Client: Let us start with the two sequences.
Target, the toxin: MYVIVPSKRFRRQVKQLRKADSKLLDQLNGAIETLRLGKTLPRQNNDHSLMGSMRKFRECHIAPDWLLIYRKDEKVLLLELTATGTHTKLFD
Starting design, a nanobody: QVQLQESGGGLVQAGESLRLSCAASGGPLYGLNMGWFRQAPGKEREFVASISYNGGNTYAMDFVKGRFTISRDNSKNTLYLQMNSLKPEDTAVYYCAAVYFEEDSTDPEDFSYWGQGTQVTVSS

Predicted complex (target, then binder):
């Protein structure tokens, strides 16, 4: 449905996650597939818009302290994967 | 979890062709870059060829250039390796491997998912 566009930051962070936690990586990829198909994430992912100047971006929780930051461009059906990591790593 | 299963190996004579298949299942396949590695007895596992998740980029090592062609059919979730003009030096166990979003690696440590391998034996 959507074409996935991973950022350079996201690719690096996924590479680090892949080495550290394969179960969490599987959860991340499951969430990405749900978003790619144009489906709504389950409630436990706490998917929501970021605030202020970043309100075009969304955040969801892959685990309690592991986030996916993304943006959908609905006009051209792009799913931009911006970053993934702990809250501290992403917003520090 | 992604699972990979190779098939199509066997015994052939030098100069013949063989087509390997790798079926992928058990997880989301979009974003999954795939490749082939091989391991001859007493040698380290070596990269053969890879193809990006969107099918746009392929890469093959010089030792198979012009003889092996990697392809994928995403509607069947299957990766292929067409091996032509086989040589005894191509004798090895061939492994299918996959990784999400990592397009440029030839390093086995960068791949997350592996098949069990299929034996290719080329006699002279």
């Amino acid at each position: 449905m959507y074409v996935i566009v991973p950022s350079k930051r996201f690719r690096r962070q996924v590479k680090q996650l892949r080495k550290a936690d394969s179960k969490l990586l599987d959860q991340l990829n499951g969430a990405i597939e749900t978003l790619r198909l144009g489906k709504t994430l389950p409630r436990q992912n706490n998917d929501h818009s970021l605030m202020g100047s970043m309100r075009k971006f969304r955040e969801c929780h892959i685990a309690p302290d592991w986030l996916l930051i993304y943006r959908k461009d609905e006009k051209v059906l792009l799913l931009e994967l911006t970053a993934t990591g702990t809250h501290t790593k992403l917003f520090d | 979890q992604v699972q990979l299963q190779e098939s199509g190996g066997g015994l052939v004579q030098a100069g013949e062709s063989l087509r390997l298949s790798c079926a992928a299942s058990g997880g989301p396949l979009y974003g999954l870059n795939m490749g082939w590695f091989r391991q001859a007895p007493g040698k380290e596992r070596e990269f053969v060829a890879s193809i990006s998740y969107n099918g746009g980029n392929t890469y093959a090592m010089d030792f198979v250039k012009g003889r092996f062609t990697i392809s994928r059919d995403n509607s069947k979730n299957t990766l292929y390796l067409q091996m032509n003009s086989l040589k005894p030096e191509d004798t090895a166990v061939y492994y299918c491997a996959a990784v999400y979003f990592e397009e440029d690696s030839t390093d086995p440590e960068d791949f997350s998912y592996w098949g069990q391998g299929t034996q290719v034996t080329v006699s002279s």
What is the target, and what does its site look like?

Consultant: It is a RelE/StbE-family mRNA interferase toxin from a type II toxin-antitoxin system in Candidatus Uhrbacteria. Toxins of the RelE family typically stop growth by cutting messenger RNA. The site pairs an oily patch (I4, P6, F10, V14, I32) with a strongly basic rim (R11, R12, K15, R18, K19, R36), and N29 and E33 lie alongside. The starting nanobody is modelled with F101 of its CDR3 on the oily patch and the acidic E102 and E103 facing R18 and R11. Structures and binding outcomes alike are computed here; nothing has been measured. Both chains are numbered sequentially, so the nanobody numbers follow no antibody scheme.

Client: How would you describe the impact of F to W at position 101 on binding?

Consultant: Positive, most likely, and by a large predicted margin, so it becomes the best design so far. In CDR3, F101 packs on the target's P6, F10, I32 and L81. W101 keeps all four, adds I4 and V14, and forms a hydrogen bond to N29. The larger aromatic surface probably suits this oily patch better.

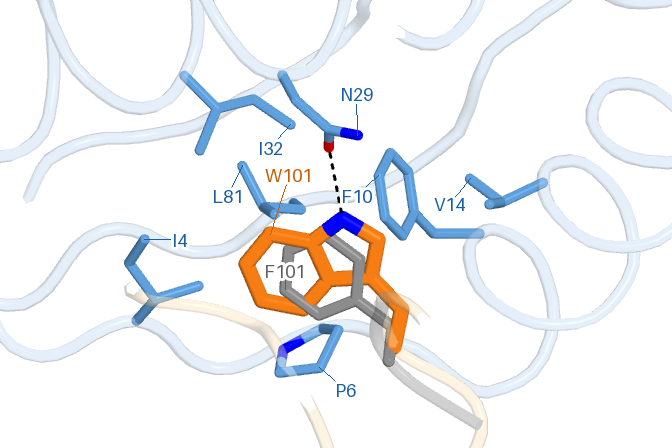
F to W at position 101, old side chain gray and new one orange, with target residues I4, P6, F10, V14, N29, I32 and L81 in blue. These views use one predicted model apiece and draw its polar contacts as dashes; some don't hold up in repeat predictions, and the text doesn't count them.

Client: Is the D to E variant at position 110 expected to keep, gain or lose binding to the target?

Consultant: Likely to keep it: the prediction is about level, and the best design so far stands. D110, late in CDR3, forms a salt bridge with the target's K15, and E110 forms the same one. Both side chains are negatively charged, which presumably is what matters beside a lysine.

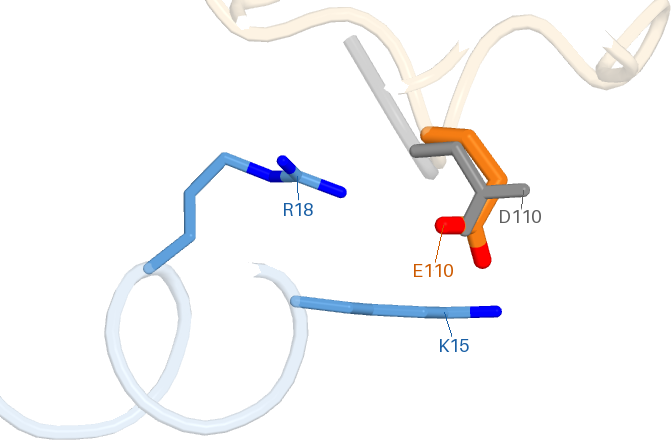
D to E at position 110, with target residues K15 and R18.

Client: Is binding to the target diminished in the Y to S variant at position 113?

Consultant: No, it is predicted to be essentially undiminished, though not improved, so the mutation is not carried forward. Y113, at the end of CDR3, makes only marginal contact with the target's D26, and S113 makes no lasting contact at all. The tyrosine probably had little to lose. Elsewhere, the binder's Y30 gains a hydrogen bond to the backbone of I4.

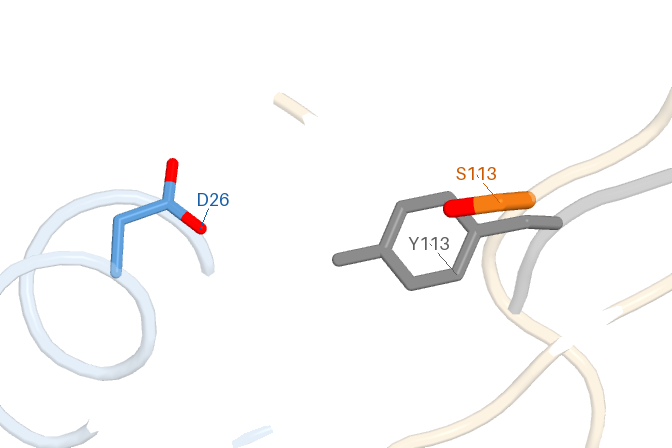
Y to S at position 113, with target residue D26.

Client: How does the P to W variant at position 28 compare with the best design so far in its affinity for the target?

Consultant: It is predicted to outperform it, and it takes over as the best design so far. P28, in CDR1, touches only the target's E33. W28 packs on I4, N29, I32 and E33, and also hydrogen-bonds to E33. The binder's Y30 gives up its packing on I4, and Y100 its packing on N29. The tryptophan's broad surface probably more than repays those losses.

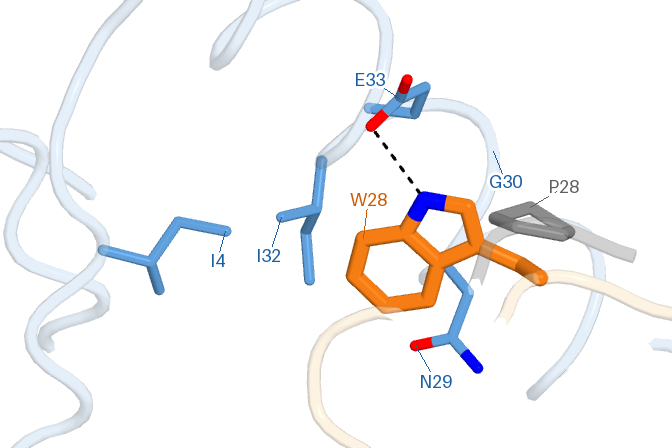
P to W at position 28, with target residues I4, N29, G30, I32 and E33.

Client: Is binding impaired by Y to F at position 30?

Consultant: No, it's preserved in the prediction, at about the same level, so Y30 stays. This CDR1 tyrosine packs on the target's R36; F30 does too, and adds I4. The two side chains differ by one hydroxyl, which seems to count for little here.

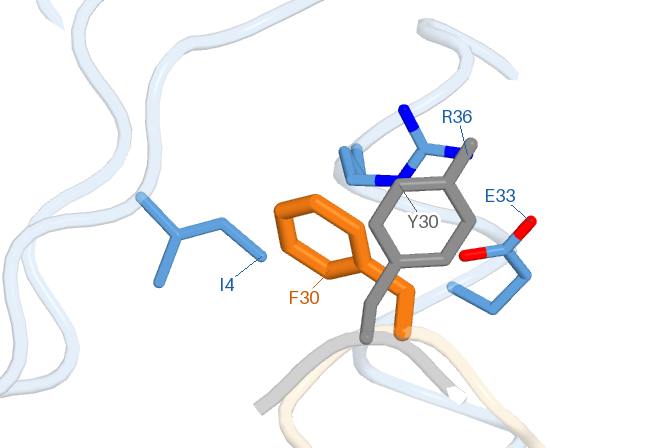
Y to F at position 30, with target residues I4, E33 and R36.

Client: What is the likely impact on binding of Y to N at position 100?

Consultant: Negative, most likely, and severely so in the prediction; the best design so far is unchanged. Y100, in CDR3, reaches the target's R18 through a backbone hydrogen bond, and N100 keeps that bond. The binder's Y30 even gains packing on I4. The listed contacts therefore don't explain the drop, though the loss of side-chain size may contribute.

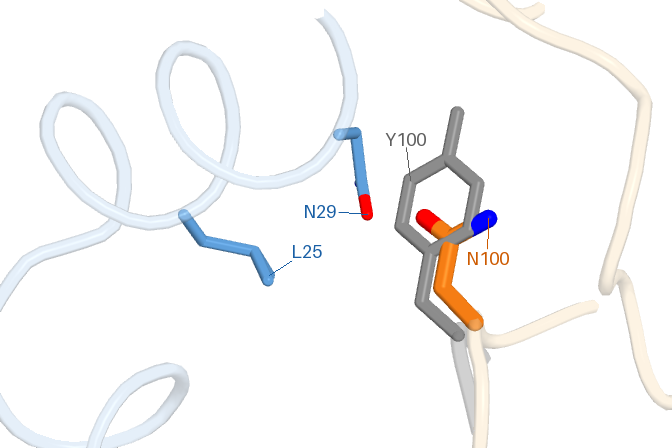
Y to N at position 100, with target residues L25 and N29.

Client: And the Y to G variant at the same position: should it keep, gain or lose binding?

Consultant: Likely to lose binding, again by a wide predicted margin, so Y100 remains. The backbone hydrogen bond to the target's R18 can no longer be relied on, because the model does not place G100 with confidence. Glycine has no side chain and lets a loop flex, which may be part of the reason.

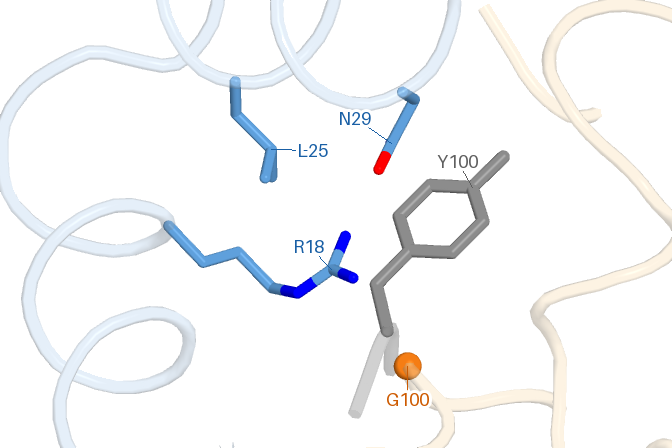
Y to G at position 100, with target residues R18, L25 and N29.

Client: Is binding diminished in the V to F variant at position 99?

Consultant: Yes, greatly diminished, according to the prediction, and V99 is retained. V99, in CDR3, packs on the target's R18; F99 finds no stable partner. Neighbouring Y100 loses its backbone hydrogen bond to R18 while packing on N29, and E102 and E103 gain contacts with K15 and R11. Phenylalanine is probably too bulky for this spot.

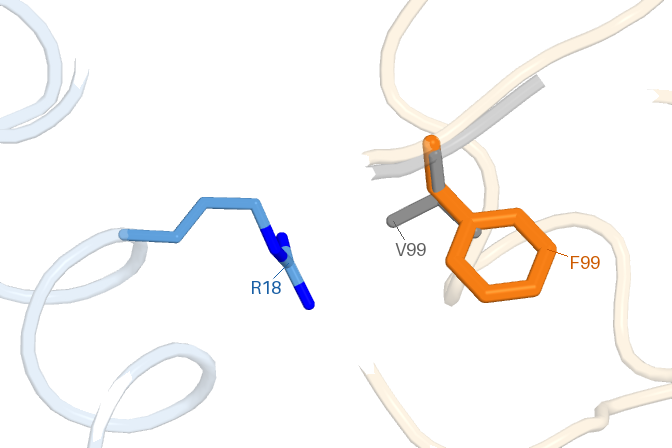
V to F at position 99, with target residue R18.

Client: How does the Y to F variant at position 53 measure up against the best design so far?

Consultant: It is predicted to bind better, and becomes the best design so far. Y53, in CDR2, packs on the target's P6 and hydrogen-bonds to the backbone of I4. F53 gives up that bond but packs on both residues. The binder's Y30 also gains packing on I4, while W28 loses I32. A less polar ring probably sits more comfortably against these oily residues.

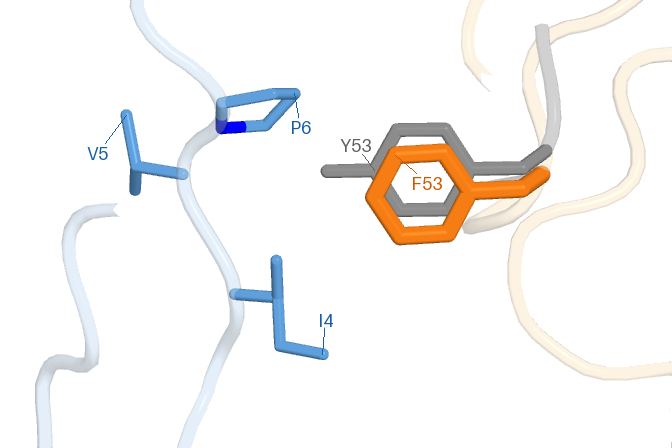
Y to F at position 53, with target residues I4, V5 and P6.

Client: Is binding impaired by L to Y at position 32?

Consultant: Yes, badly impaired in the prediction, so L32 stays. This CDR1 leucine has no lasting contact with the target, and Y32 only grazes L25 and N29. The costs appear elsewhere on the binder: W28 loses its hydrogen bond to E33, W101 its hydrogen bond to N29, and F53 its packing on I4. New contacts from Q1, W28 and Y100 don't make up for this. The larger, more polar side chain may be disturbing its neighbours.

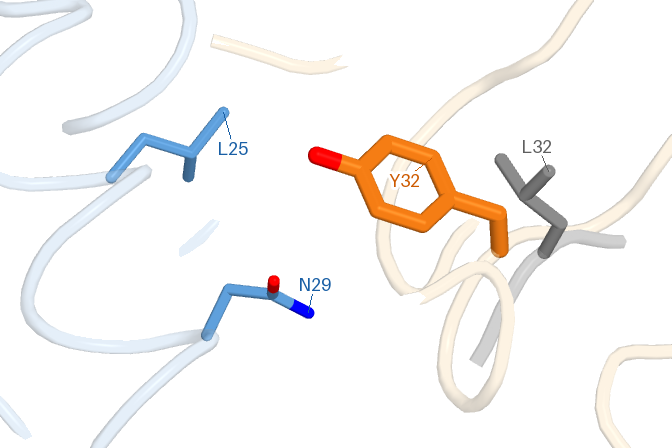
L to Y at position 32, with target residues L25 and N29.

Client: How would V to R at position 99 affect binding?

Consultant: Negatively, most likely, with a plain predicted loss; V99 is kept. The valine's packing on the target's R18 disappears and R99 finds no steady replacement. The binder also loses Y100's backbone bond to R18 and D104's salt bridge with R11, though E102 gains V14 and K15 and Y100 gains N29. Two like charges, R99 and R18, probably repel each other.

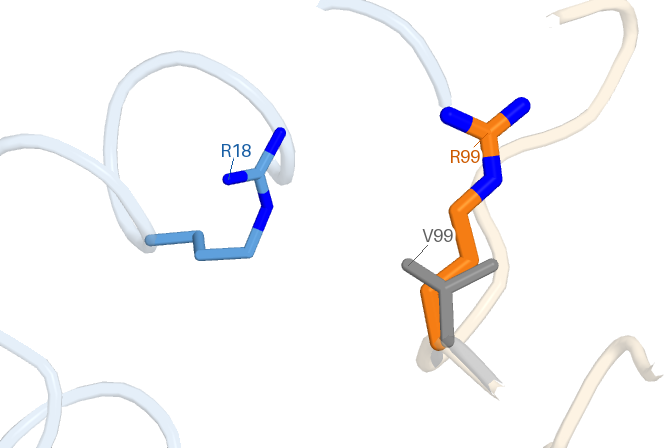
V to R at position 99, with target residue R18.

Client: Then is the V to D variant at position 99 expected to keep, gain or lose binding?

Consultant: Likely to lose it, and heavily, in the prediction, so V99 stays again. D99 does form a salt bridge with the target's R18, but W28 loses N29 and its hydrogen bond to E33, and Y30 loses I4. New contacts from W28 to I4, Y100 to N29 and Y113 to D26 don't rescue it. The position seems to prefer a small, nonpolar side chain, even opposite an arginine.

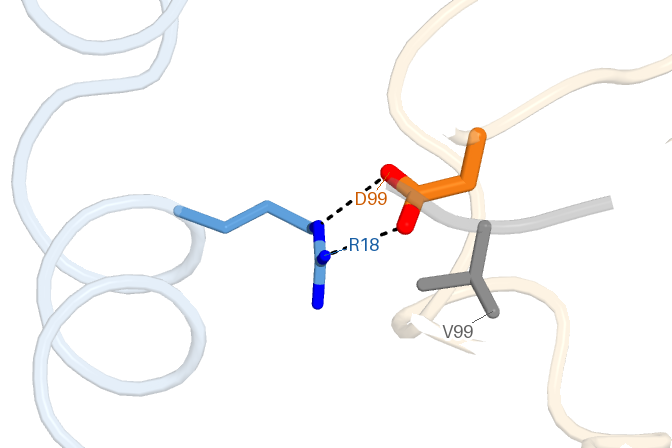
V to D at position 99, with target residue R18.

Client: Is binding diminished in the D to Y variant at position 110?

Consultant: Yes, it is predicted to be weaker, and D110 remains. The aspartate's salt bridge with the target's K15 gives way to simple packing by Y110. Losing the negative charge beside a lysine is the likely reason.

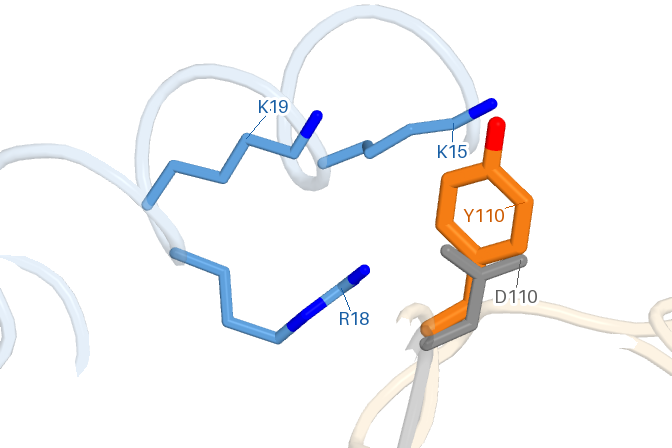
D to Y at position 110, with target residues K15, R18 and K19.

Client: How does the W to T variant at position 101 compare with the best design so far?

Consultant: It falls far short in the prediction, so W101 stays. W101 covers the target's I4, P6, F10, V14, I32 and L81 and hydrogen-bonds to N29. With T101 the model gives no dependable placement. A small, partly polar side chain probably cannot cover so wide an oily patch.

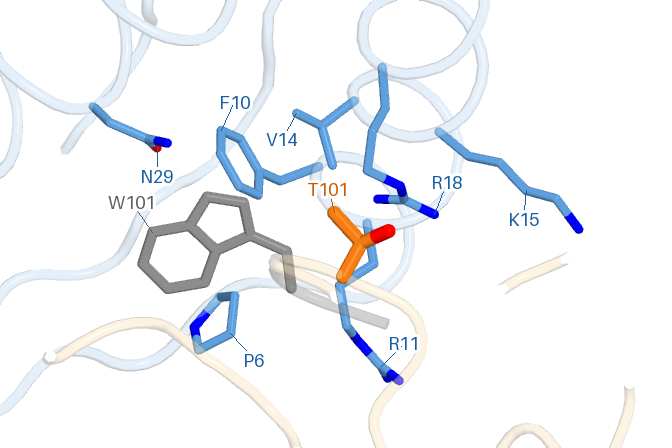
W to T at position 101, the variant laid onto the earlier design's pose, with target residues P6, F10, R11, V14, K15, R18 and N29.

Client: Is binding impaired by Y to N at position 100, now that the background has changed?

Consultant: Yes, strongly impaired in the prediction, as before, and Y100 is kept. N100 retains the backbone hydrogen bond to the target's R18 and even adds one to N29. The contacts again fail to account for the loss; the smaller side chain remains only a possible cause.

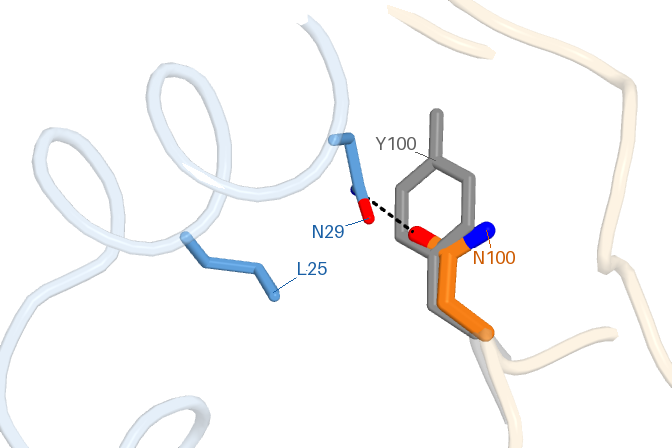
Y to N at position 100 in the later background, with target residues L25 and N29.

Client: What impact would W to S at position 101 have?

Consultant: Negative, most likely, and large in the prediction; the best design so far holds. As with threonine, S101 has no trustworthy modelled position, so the tryptophan's contacts cannot be counted on. Serine is smaller still and polar, probably a poor match for the oily patch.

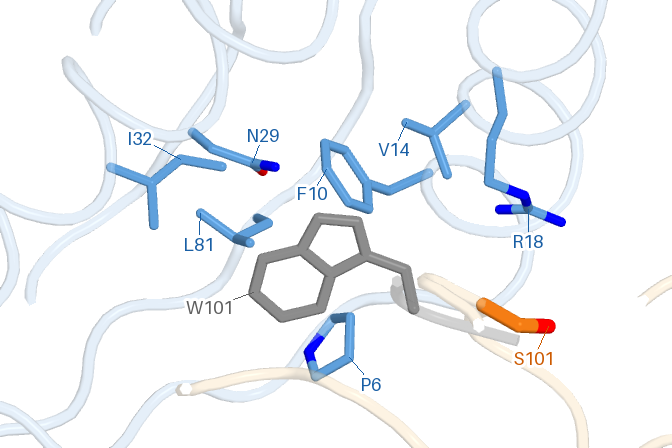
W to S at position 101, the variant laid onto the earlier design's pose, with target residues P6, F10, V14, R18, N29, I32 and L81.

Client: Is the Y to R variant at position 100 likely to keep, gain or lose binding?

Consultant: Likely to gain binding, by the prediction, and it becomes the best design so far. The contacts don't readily explain why. R100 only brushes the target's V14 and N29, and the backbone bond to R18 is gone. V99 loses R18, F53 loses I4 and W101 loses P6. In return, W28 gains I32, E102 gains K15, and Y30 hydrogen-bonds to the backbone of I4.

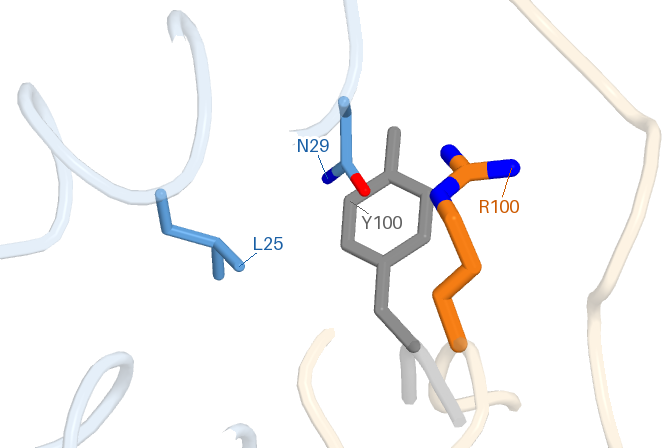
Y to R at position 100, with target residues L25 and N29.

Client: Is binding diminished in the Y to D variant at position 30?

Consultant: Yes, severely, in the prediction, so Y30 stays. Y30 packs on the target's I4 and R36 and hydrogen-bonds to the backbone of I4. D30 swaps all this for a salt bridge with R36, while W101 regains P6. One ionic contact probably cannot replace an aromatic ring beside I4.

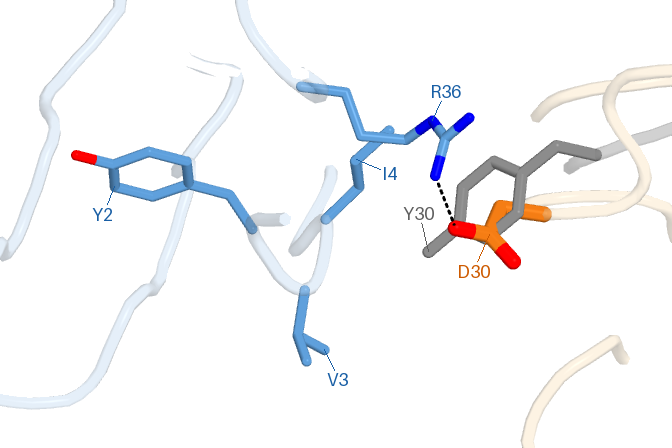
Y to D at position 30, with target residues Y2, V3, I4 and R36.

Client: Which design finishes as the best overall?

Consultant: The Y to R variant at position 100, which also carries W28, F53 and W101. It is predicted to bind far better than the starting design, with a confidently modelled interface.
Final design: QVQLQESGGGLVQAGESLRLSCAASGGWLYGLNMGWFRQAPGKEREFVASISFNGGNTYAMDFVKGRFTISRDNSKNTLYLQMNSLKPEDTAVYYCAAVRWEEDSTDPEDFSYWGQGTQVTVSS

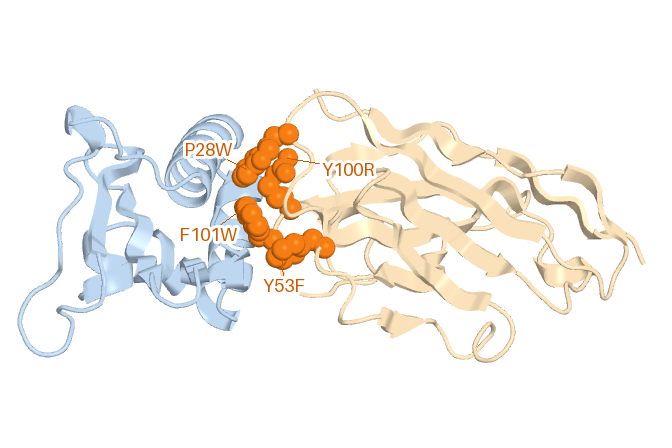
The whole final complex, target pale blue and binder pale orange, with the changed side chains as orange spheres.

Client: So what does this target want from a binder?

Consultant: The predictions favor a large aromatic at position 101, where W beats F and both T and S fail, to cover the target's I4, F10, V14 and I32. They favor W over P at 28, beside N29, I32 and E33, and F over Y at 53, against P6. Position 30 accepts Y or F near I4 and R36, but not D. Position 110 wants a negative charge for K15, from D or E; Y is worse. E102 and E103 also face basic residues, though no mutation tests them.

Some positions call for restraint. V99 is best left alone, since F, R and D all lose, and L32 did not tolerate Y. At 100, R is preferred to Y, while N and G do badly, for reasons the contacts leave open. Position 113 seems to matter little. Above all, avoid small or polar side chains over the oily patch, and don't assume that a new salt bridge pays for lost packing.